Side-chain swaps in an antibody Fv against a CheW-like domain-containing protein

The starting design is an antibody Fv modelled with both chains resting on the strands and loops of its target, a CheW-like domain-containing protein. All structures and binding effects here are computed, not measured.

Target: MASETGQPYLKYALFCKETEEEPGGQLVLKDLVDLVRLPPPATESDPGQPVLAEVDLNLVFCIGGASPGPHYLLVAIKAPGIPLEPPPPQQIDWEEGILFQRWIKVFRIPVQREGNHVAAILLDGMPLGEASFLVQFHEDAAPQV

Starting design: VH: QVQLQESGPGLVKPSETLSLTCTVSGFPVSKNNWHWVRQAPGKGLEWLGVILHTGRTVYNTPFTSRLTISVDTSKNQFSLKLSSVTAADTAVYYCARFNFIYLDHWGQGTLVTVSS VL: EIVLTQSPDFQSVTPKEKVTITCRASQSAMNFLHWYQQKPDQSPKLLIKHDSILASGIPSRFSGSGSGTDFTLTINSLEAEDAATYYCQQTYSLQFTFGQGTKLEIK

Predicted complex (target, then binder):
Amino acid sequence: MASETGQPYLKYALFCKETEEEPGGQLVLKDLVDLVRLPPPATESDPGQPVLAEVDLNLVFCIGGASPGPHYLLVAIKAPGIPLEPPPPQQIDWEEGILFQRWIKVFRIPVQREGNHVAAILLDGMPLGEASFLVQFHEDAAPQV
Amino acid sequence: QVQLQESGPGLVKPSETLSLTCTVSGFPVSKNNWHWVRQAPGKGLEWLGVILHTGRTVYNTPFTSRLTISVDTSKNQFSLKLSSVTAADTAVYYCARFNFIYLDHWGQGTLVTVSS
Amino acid sequence: EIVLTQSPDFQSVTPKEKVTITCRASQSAMNFLHWYQQKPDQSPKLLIKHDSILASGIPSRFSGSGSGTDFTLTINSLEAEDAATYYCQQTYSLQFTFGQGTKLEIK
Repeated sequence: MASETGQPYLKYALFCKETEEEPGGQLVLKDLVDLVRLPPPATESDPGQPVLAEVDLNLVFCIGGASPGPHYLLVAIKAPGIPLEPPPPQQIDWEEGILFQRWIKVFRIPVQREGNHVAAILLDGMPLGEASFLVQFHEDAAPQV
Repeated sequence: QVQLQESGPGLVKPSETLSLTCTVSGFPVSKNNWHWVRQAPGKGLEWLGVILHTGRTVYNTPFTSRLTISVDTSKNQFSLKLSSVTAADTAVYYCARFNFIYLDHWGQGTLVTVSS
Repeated sequence: EIVLTQSPDFQSVTPKEKVTITCRASQSAMNFLHWYQQKPDQSPKLLIKHDSILASGIPSRFSGSGSGTDFTLTINSLEAEDAATYYCQQTYSLQFTFGQGTKLEIK
């Protein structure tokens, strides 16, 4: 098991539109998102054009194998064409005996260009893994809300 | 404001152990990750390793058998030991603070010469 | 390990000209690619963090961009004080790595 090496690891990371907690503490992920289609911009792309849309998504991820005590969690978003500075790392506490911790983070992710929009998950300044979705422009796509 | 200062002998004999200390002021050494970087004369920057706020260490692969990084929280210091040195270990050694994204504070560097 | 390769290794430049330095990563570094300036006998100084964000106190003639594997540092109107060696660094993956450096000199 990876926890015996003392190195934290990412068990999973997924984008979805909704989550629901069932009795007994089980988590349901609804509408996993791998692809987002948006209507194309009204004019040809212009470098420096502002955000075309924002996409509201939940990022659900689970980390195992961290040592007890404080850790520093960071989720960094890369959106094509948009410089995004990550927030300061969040201090989290890992209690002794806890095998896994799970987070549901709500993001409003800006879109300027087609391409992969990526969330990288880092603990204590070290990347554990990524989740992503692809944005494509499509003439018949409904506007995102 | 955070300041870092390297200290230690400037001359070390081949096969001996190079030992340096970085004194941190303005910030608790227990709260961040701390790195050592070196630069041989006329060469580029070489990352040596890190000690995390958890006490875990990660070393650059060629140095795993020779390098030890440690922390002394009572003195607010962290240290480098590099064993079995050769002339190839002659370099300016920098300590640096990692803010979990990039190296945001650097010491002024100290030259260590390995010579018989 | 993510290998960073800078280009050019050396460039002699005239003041007021535009300078472009590239850094190519062997695999994606996301936006965890940073640029440092180092003048002789000084420690490195952060110029650009996160491939495109100017560090505090850095003049606006410096800019950066990146695509996860291909990164650029630009000096739009070179000043004499910009003569230095420039390094890219990735902090996305341990082991952290530096590019080999680009030395700029004034003609």

Numbering is sequential along each chain. Heavy-chain H53 and F100 lie against target Y72 and D124, while light-chain F32 covers the nonpolar strand residues L74, A76 and L122 of the target. Light-chain Y92 hydrogen-bonds to target E130, and light-chain K49 and D51 form salt bridges with target E85 and K78, respectively. Each round is built on, and compared with, the best design so far, called the template.

Round 1. What does heavy-chain N33S do in CDR-H1?

Result: It comes out ahead in the prediction and joins the template. The asparagine hydrogen-bonds to the backbone of target D124, whereas the shorter serine has no lasting contact. Elsewhere, light-chain N31 gains a hydrogen bond to the backbone of target L84, so the benefit may come from a shift in how the Fv sits.

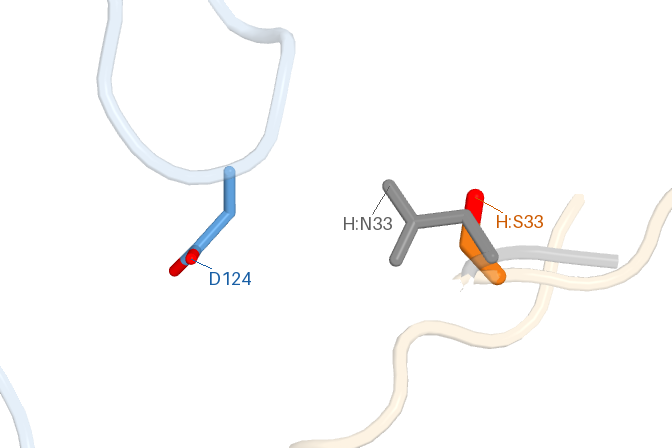
Heavy-chain N33S beside target D124, with the old side chain gray, the new one orange and the target blue. Throughout, dashed lines are the polar contacts of just the one model drawn; some don't hold up in repeat predictions, and the text doesn't count them.

Round 2. How does light-chain F32D fare in CDR-L1?

Result: Predicted affinity falls sharply, and the template stays. The phenylalanine covers target L74, A76 and L122, but with aspartate the Fv cannot be placed reliably. Burying a charge against this nonpolar patch is probably costly.

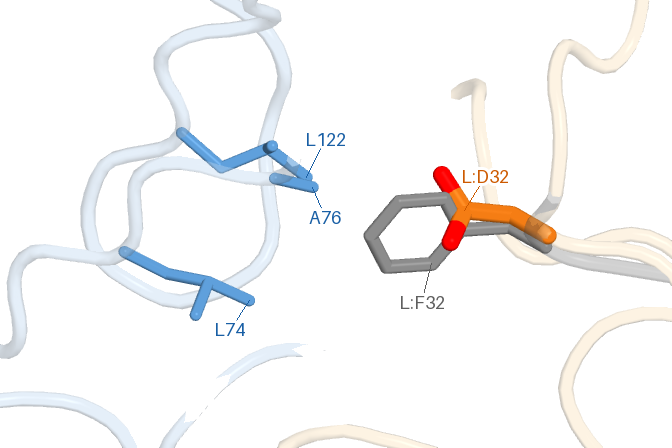
Light-chain F32D, laid onto the template's pose, with target L74, A76 and L122.

Round 3. What follows from heavy-chain N99D in CDR-H3?

Result: The swap is predicted to be strongly deleterious and is dropped. The asparagine only grazes target P89, and the variant has no dependable binding geometry. So faint a contact does not explain the loss, though the added charge might disturb the loop.

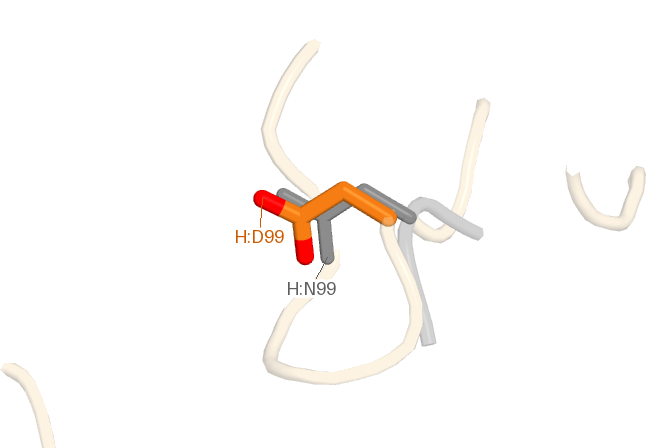
Heavy-chain N99D, with no target residue near enough to be drawn.

Round 4. What happens when heavy-chain R56D/light-chain F32T alters CDR-H2 and CDR-L1 together?

Result: The pair comes out far behind in the prediction and is set aside. In the template, the arginine rests against target Q7 and the phenylalanine against target L74, A76 and L122. The variant's placement is uncertain. Small, polar threonine plausibly covers that patch poorly, but the two effects cannot be separated.

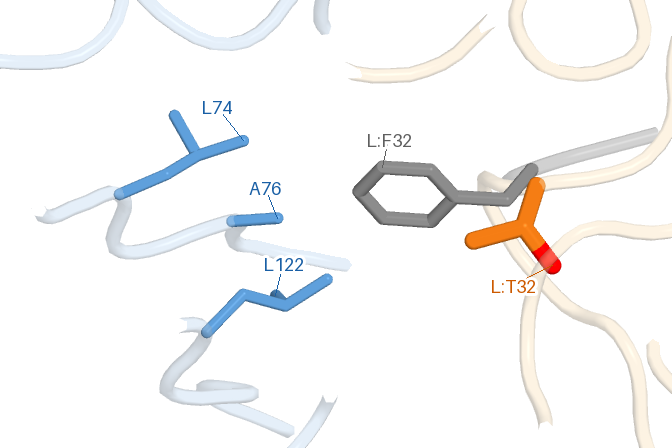
Light-chain F32T, overlaid on the template's pose, with target L74, A76 and L122.

Round 5. How does heavy-chain F100E/light-chain M30D, in CDR-H3 and CDR-L1, compare?

Result: Predicted affinity falls steeply, so neither swap is kept. The phenylalanine lies against target Y72, D124 and G125, and the methionine against target K78 and V118. With both turned into acids, no trustworthy arrangement emerges. Lost nonpolar surface and repulsion from target D124 could each contribute.

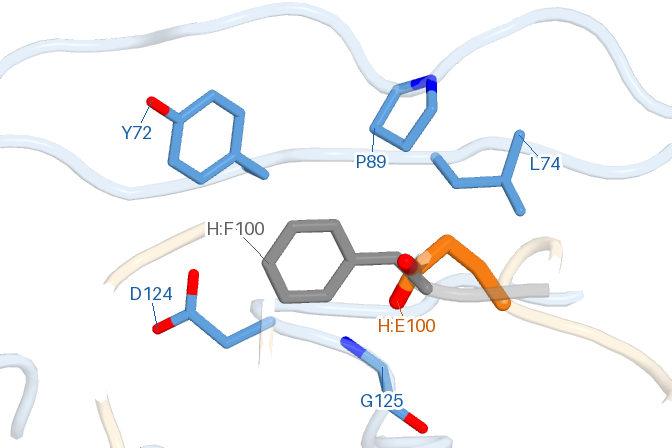
Heavy-chain F100E with target Y72, L74, P89, D124 and G125.

Round 6. What is the effect of heavy-chain H53N in CDR-H2?

Result: It is predicted to be highly deleterious, and histidine stays. The histidine hydrogen-bonds to the backbone of target P70 and leans on target Y72 and D124, while the variant has no well-defined position. Asparagine can also form hydrogen bonds, so the ring's reach and flat face probably matter.

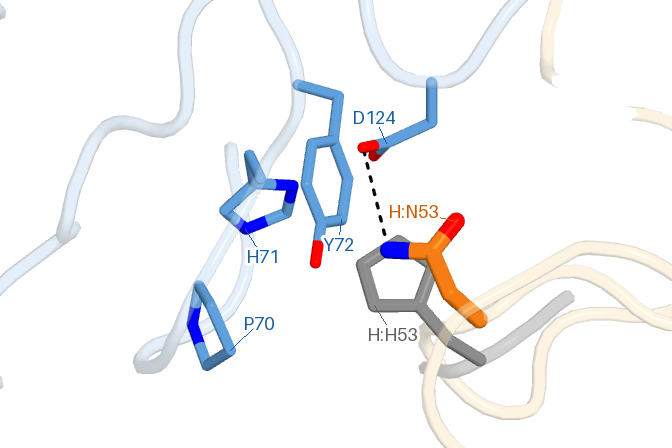
Heavy-chain H53N with target P70, H71, Y72 and D124.

Round 7. What does light-chain F32L do?

Result: The swap is predicted to be neutral, leaving the template unchanged. Leucine keeps the contact with target L122 but gives up target L74 and A76. Meanwhile, light-chain H50 meets target E85, and the backbone of light-chain G66 hydrogen-bonds to target K78. These gains may compensate, and the contrast with aspartate and threonine suggests that nonpolar character matters more here than a ring.

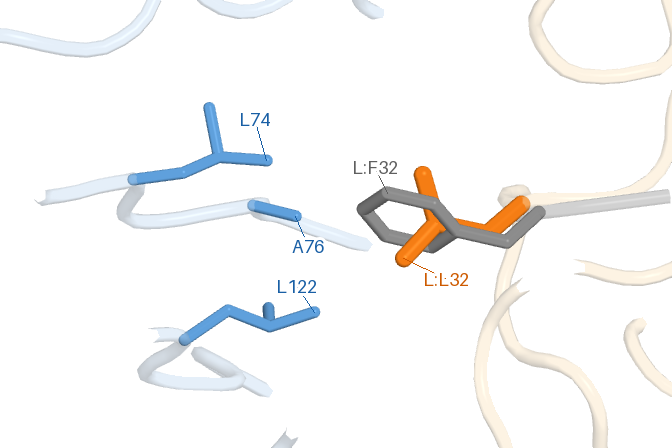
Light-chain F32L with target L74, A76 and L122.

Round 8. How does light-chain Y92F fare in CDR-L3?

Result: It comes out behind in the prediction and is not kept. The tyrosine sits against target A120 and P127 and hydrogen-bonds to target E130. Phenylalanine lacks only the hydroxyl, yet the Fv's placement becomes uncertain, which suggests that the bond helps anchor it.

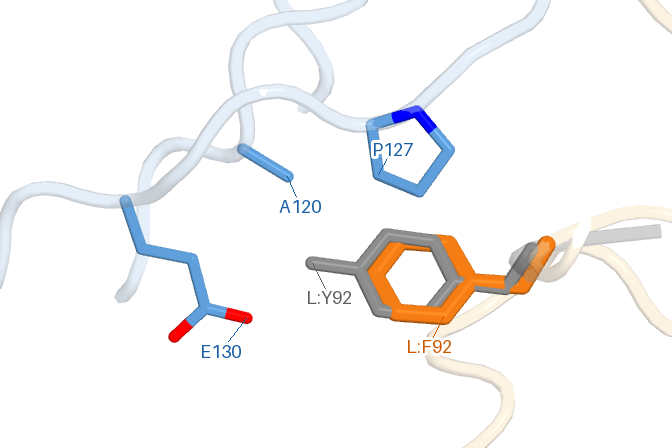
Light-chain Y92F with target A120, P127 and E130.

Round 9. What comes of heavy-chain V58T/N99M, in CDR-H2 and CDR-H3?

Result: Predicted affinity falls, and the template stands. Before and after, heavy-chain position 58 only brushes target M126, and position 99 only brushes target P89. Heavy-chain F100 loses its contact with target G125, hinting at a shifted CDR-H3, but neither swap can be singled out.

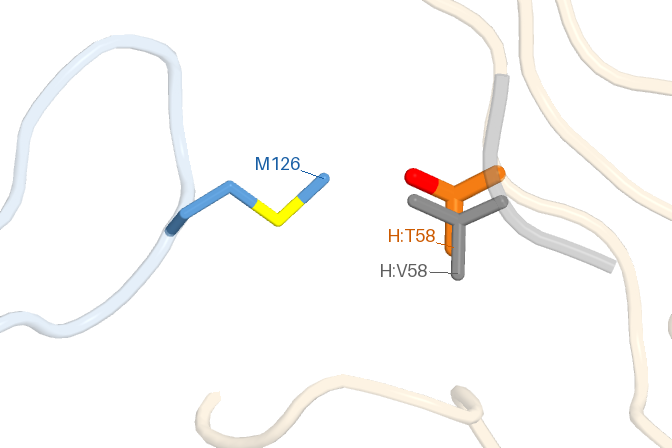
Heavy-chain V58T with target M126.

Round 10. What is the effect of light-chain I53F in CDR-L2?

Result: Predicted affinity rises sharply, and the swap joins heavy-chain N33S in the template. Isoleucine meets only target E85, whereas phenylalanine spreads across target P83, L84 and E85. Light-chain F96 also gains contact with target M126. The broad ring probably fits this target loop more fully than the branched side chain does.

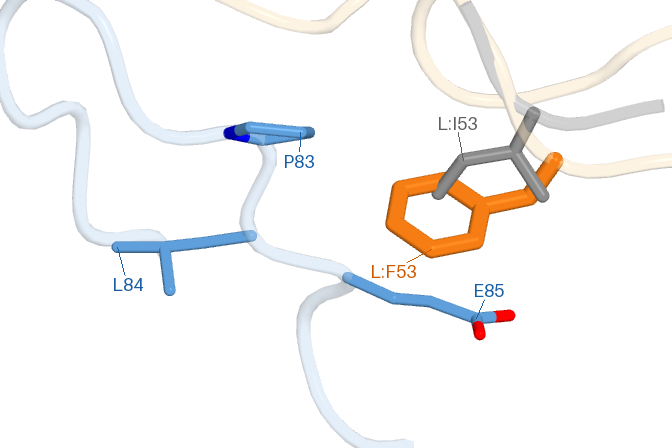
Light-chain I53F with target P83, L84 and E85.

Round 11. How does heavy-chain F100H compare?

Result: It comes out about level in the prediction and is not adopted. In the current template, phenylalanine touches target Y72 and D124, and histidine keeps only the former. A smaller, more polar ring seems sufficient against that tyrosine.

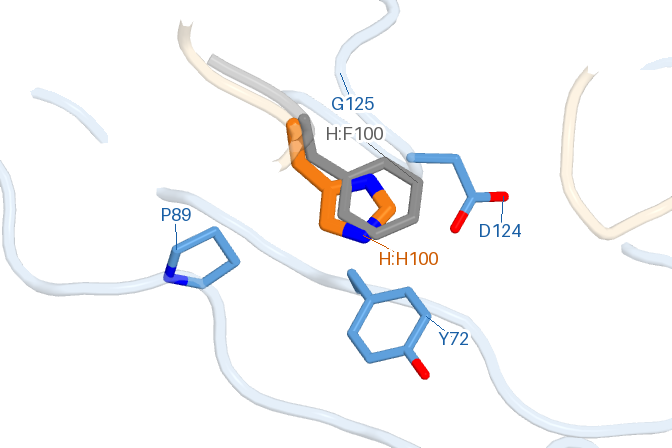
Heavy-chain F100H with target Y72, P89, D124 and G125.

Round 12. What does heavy-chain S30G do in CDR-H1?

Result: Predicted affinity is essentially unchanged, so serine stays. Neither residue holds a stable contact with the target, which may explain the tolerance. Elsewhere, light-chain Y92 picks up target L122 while light-chain F96 lets go of target M126.

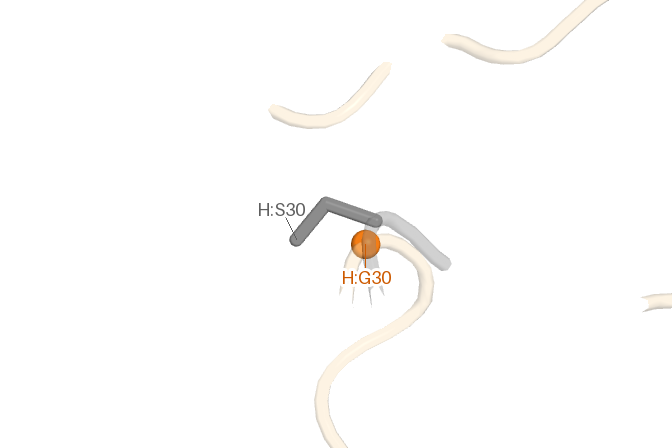
Heavy-chain S30G, with no target residue close enough to be shown.

Round 13. What follows from heavy-chain K31L/light-chain Y92N, in CDR-H1 and CDR-L3?

Result: Together they are predicted to be strongly deleterious, and both are dropped. Heavy-chain position 31 hardly reaches target Y72 with either residue. The light-chain tyrosine contacts target A120 and hydrogen-bonds to target E130, but asparagine merely skims target P127. Heavy-chain I101 loses target L74, light-chain M30 loses target K78, and light-chain N31 trades its bond to target L84 for contact with target K78. The missing tyrosine is the likelier cause, though this round does not isolate it.

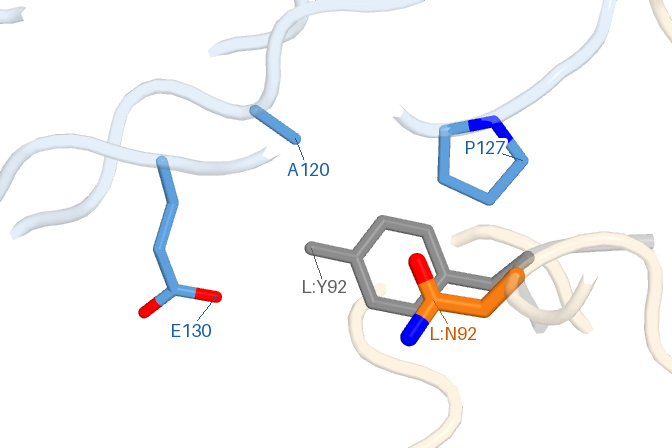
Light-chain Y92N with target A120, P127 and E130.

Round 14. How does heavy-chain L52I/R56K fare in CDR-H2?

Result: The pair comes out behind in the prediction and is left out. Isoleucine touches target M126 as leucine does. Where arginine rests against target Q7, lysine hydrogen-bonds to it and also reaches target M126. However, heavy-chain F98 loses target G125 and light-chain F96 loses target M126. These losses may outweigh the gains, with each swap's share unknown.

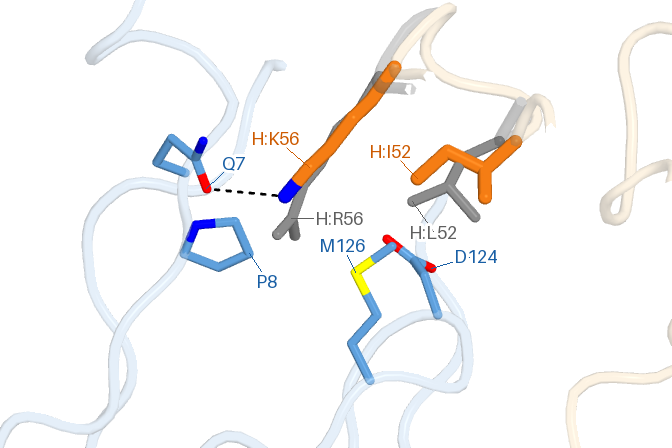
Heavy-chain L52I/R56K with target Q7, P8, D124 and M126.

Round 15. What happens with heavy-chain F100Y?

Result: It is predicted to be neutral, and the template holds. Tyrosine retains the contacts with target Y72 and D124 and adds target G125, while light-chain Y92 gains target L122. The position appears to accept various rings, and extra contacts need not raise predicted affinity.

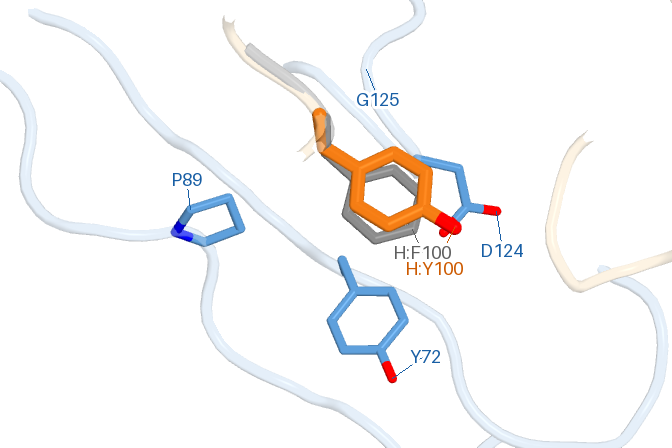
Heavy-chain F100Y with target Y72, P89, D124 and G125.

Round 16. What is the effect of light-chain Y92R?

Result: Predicted affinity falls a long way, so tyrosine remains. Arginine forms a salt bridge with target E130 but lacks the tyrosine's close fit against target A120 and E130. Light-chain L94 gains target P127, and heavy-chain I101 loses target L74. Taken with the phenylalanine and asparagine variants, this suggests that the site needs both a ring and a hydrogen-bonding tip.

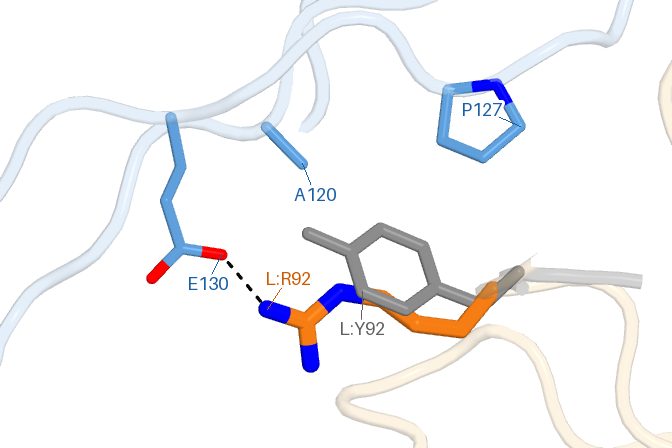
Light-chain Y92R with target A120, P127 and E130.

Round 17. What comes of heavy-chain F100H/I101T in CDR-H3?

Result: The pair is predicted to be beneficial and enters the template. Histidine touches target Y72 and P89, where phenylalanine touches target Y72 and D124. Isoleucine lies against target L74 and P89, whereas threonine only grazes target L74. Since heavy-chain F100H alone is neutral in the prediction, the gain appears to need the threonine, by itself or in combination. Its smaller size may let histidine settle against target P89, but the contacts do not establish this.

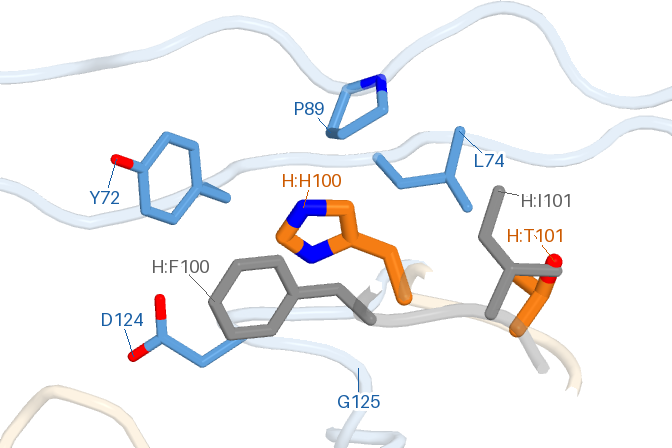
Heavy-chain F100H/I101T with target Y72, L74, P89, D124 and G125.

The best design overall carries heavy-chain N33S/F100H/I101T and light-chain I53F. It comes out far ahead of the start in the prediction, with a confidently modelled interface.

Final design: VH: QVQLQESGPGLVKPSETLSLTCTVSGFPVSKNSWHWVRQAPGKGLEWLGVILHTGRTVYNTPFTSRLTISVDTSKNQFSLKLSSVTAADTAVYYCARFNHTYLDHWGQGTLVTVSS VL: EIVLTQSPDFQSVTPKEKVTITCRASQSAMNFLHWYQQKPDQSPKLLIKHDSFLASGIPSRFSGSGSGTDFTLTINSLEAEDAATYYCQQTYSLQFTFGQGTKLEIK

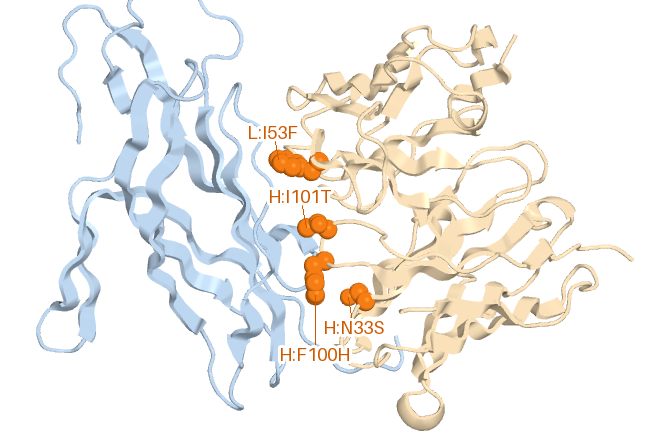
The whole final complex, with the target pale blue, the binder pale orange and the side chains that differ from the start as orange spheres.

On the light chain, the predictions favor phenylalanine at position 53 against the target's P83–E85 loop, a nonpolar phenylalanine or leucine at 32 by target L122, and tyrosine at 92 to cover target A120 and hydrogen-bond to target E130. Light-chain M30, N31 and K49 surround these with nonpolar contact, hydrogen bonds to the target backbone and a salt bridge, respectively.

On the heavy chain, they favor histidine at 53 beside target P70 and a ring at 100 against target Y72, best as histidine paired with threonine at 101. They also prefer serine to asparagine at 33, and support keeping heavy-chain L52, R56 and N99, although the evidence for the first two comes only from paired swaps.

The predictions argue against adding acids at the positions tried, since every such variant falls far behind. They also caution against replacing heavy-chain H53 or light-chain Y92 with a side chain that offers only part of its chemistry, whether a polar group without the ring or, for the tyrosine, a ring without the hydroxyl.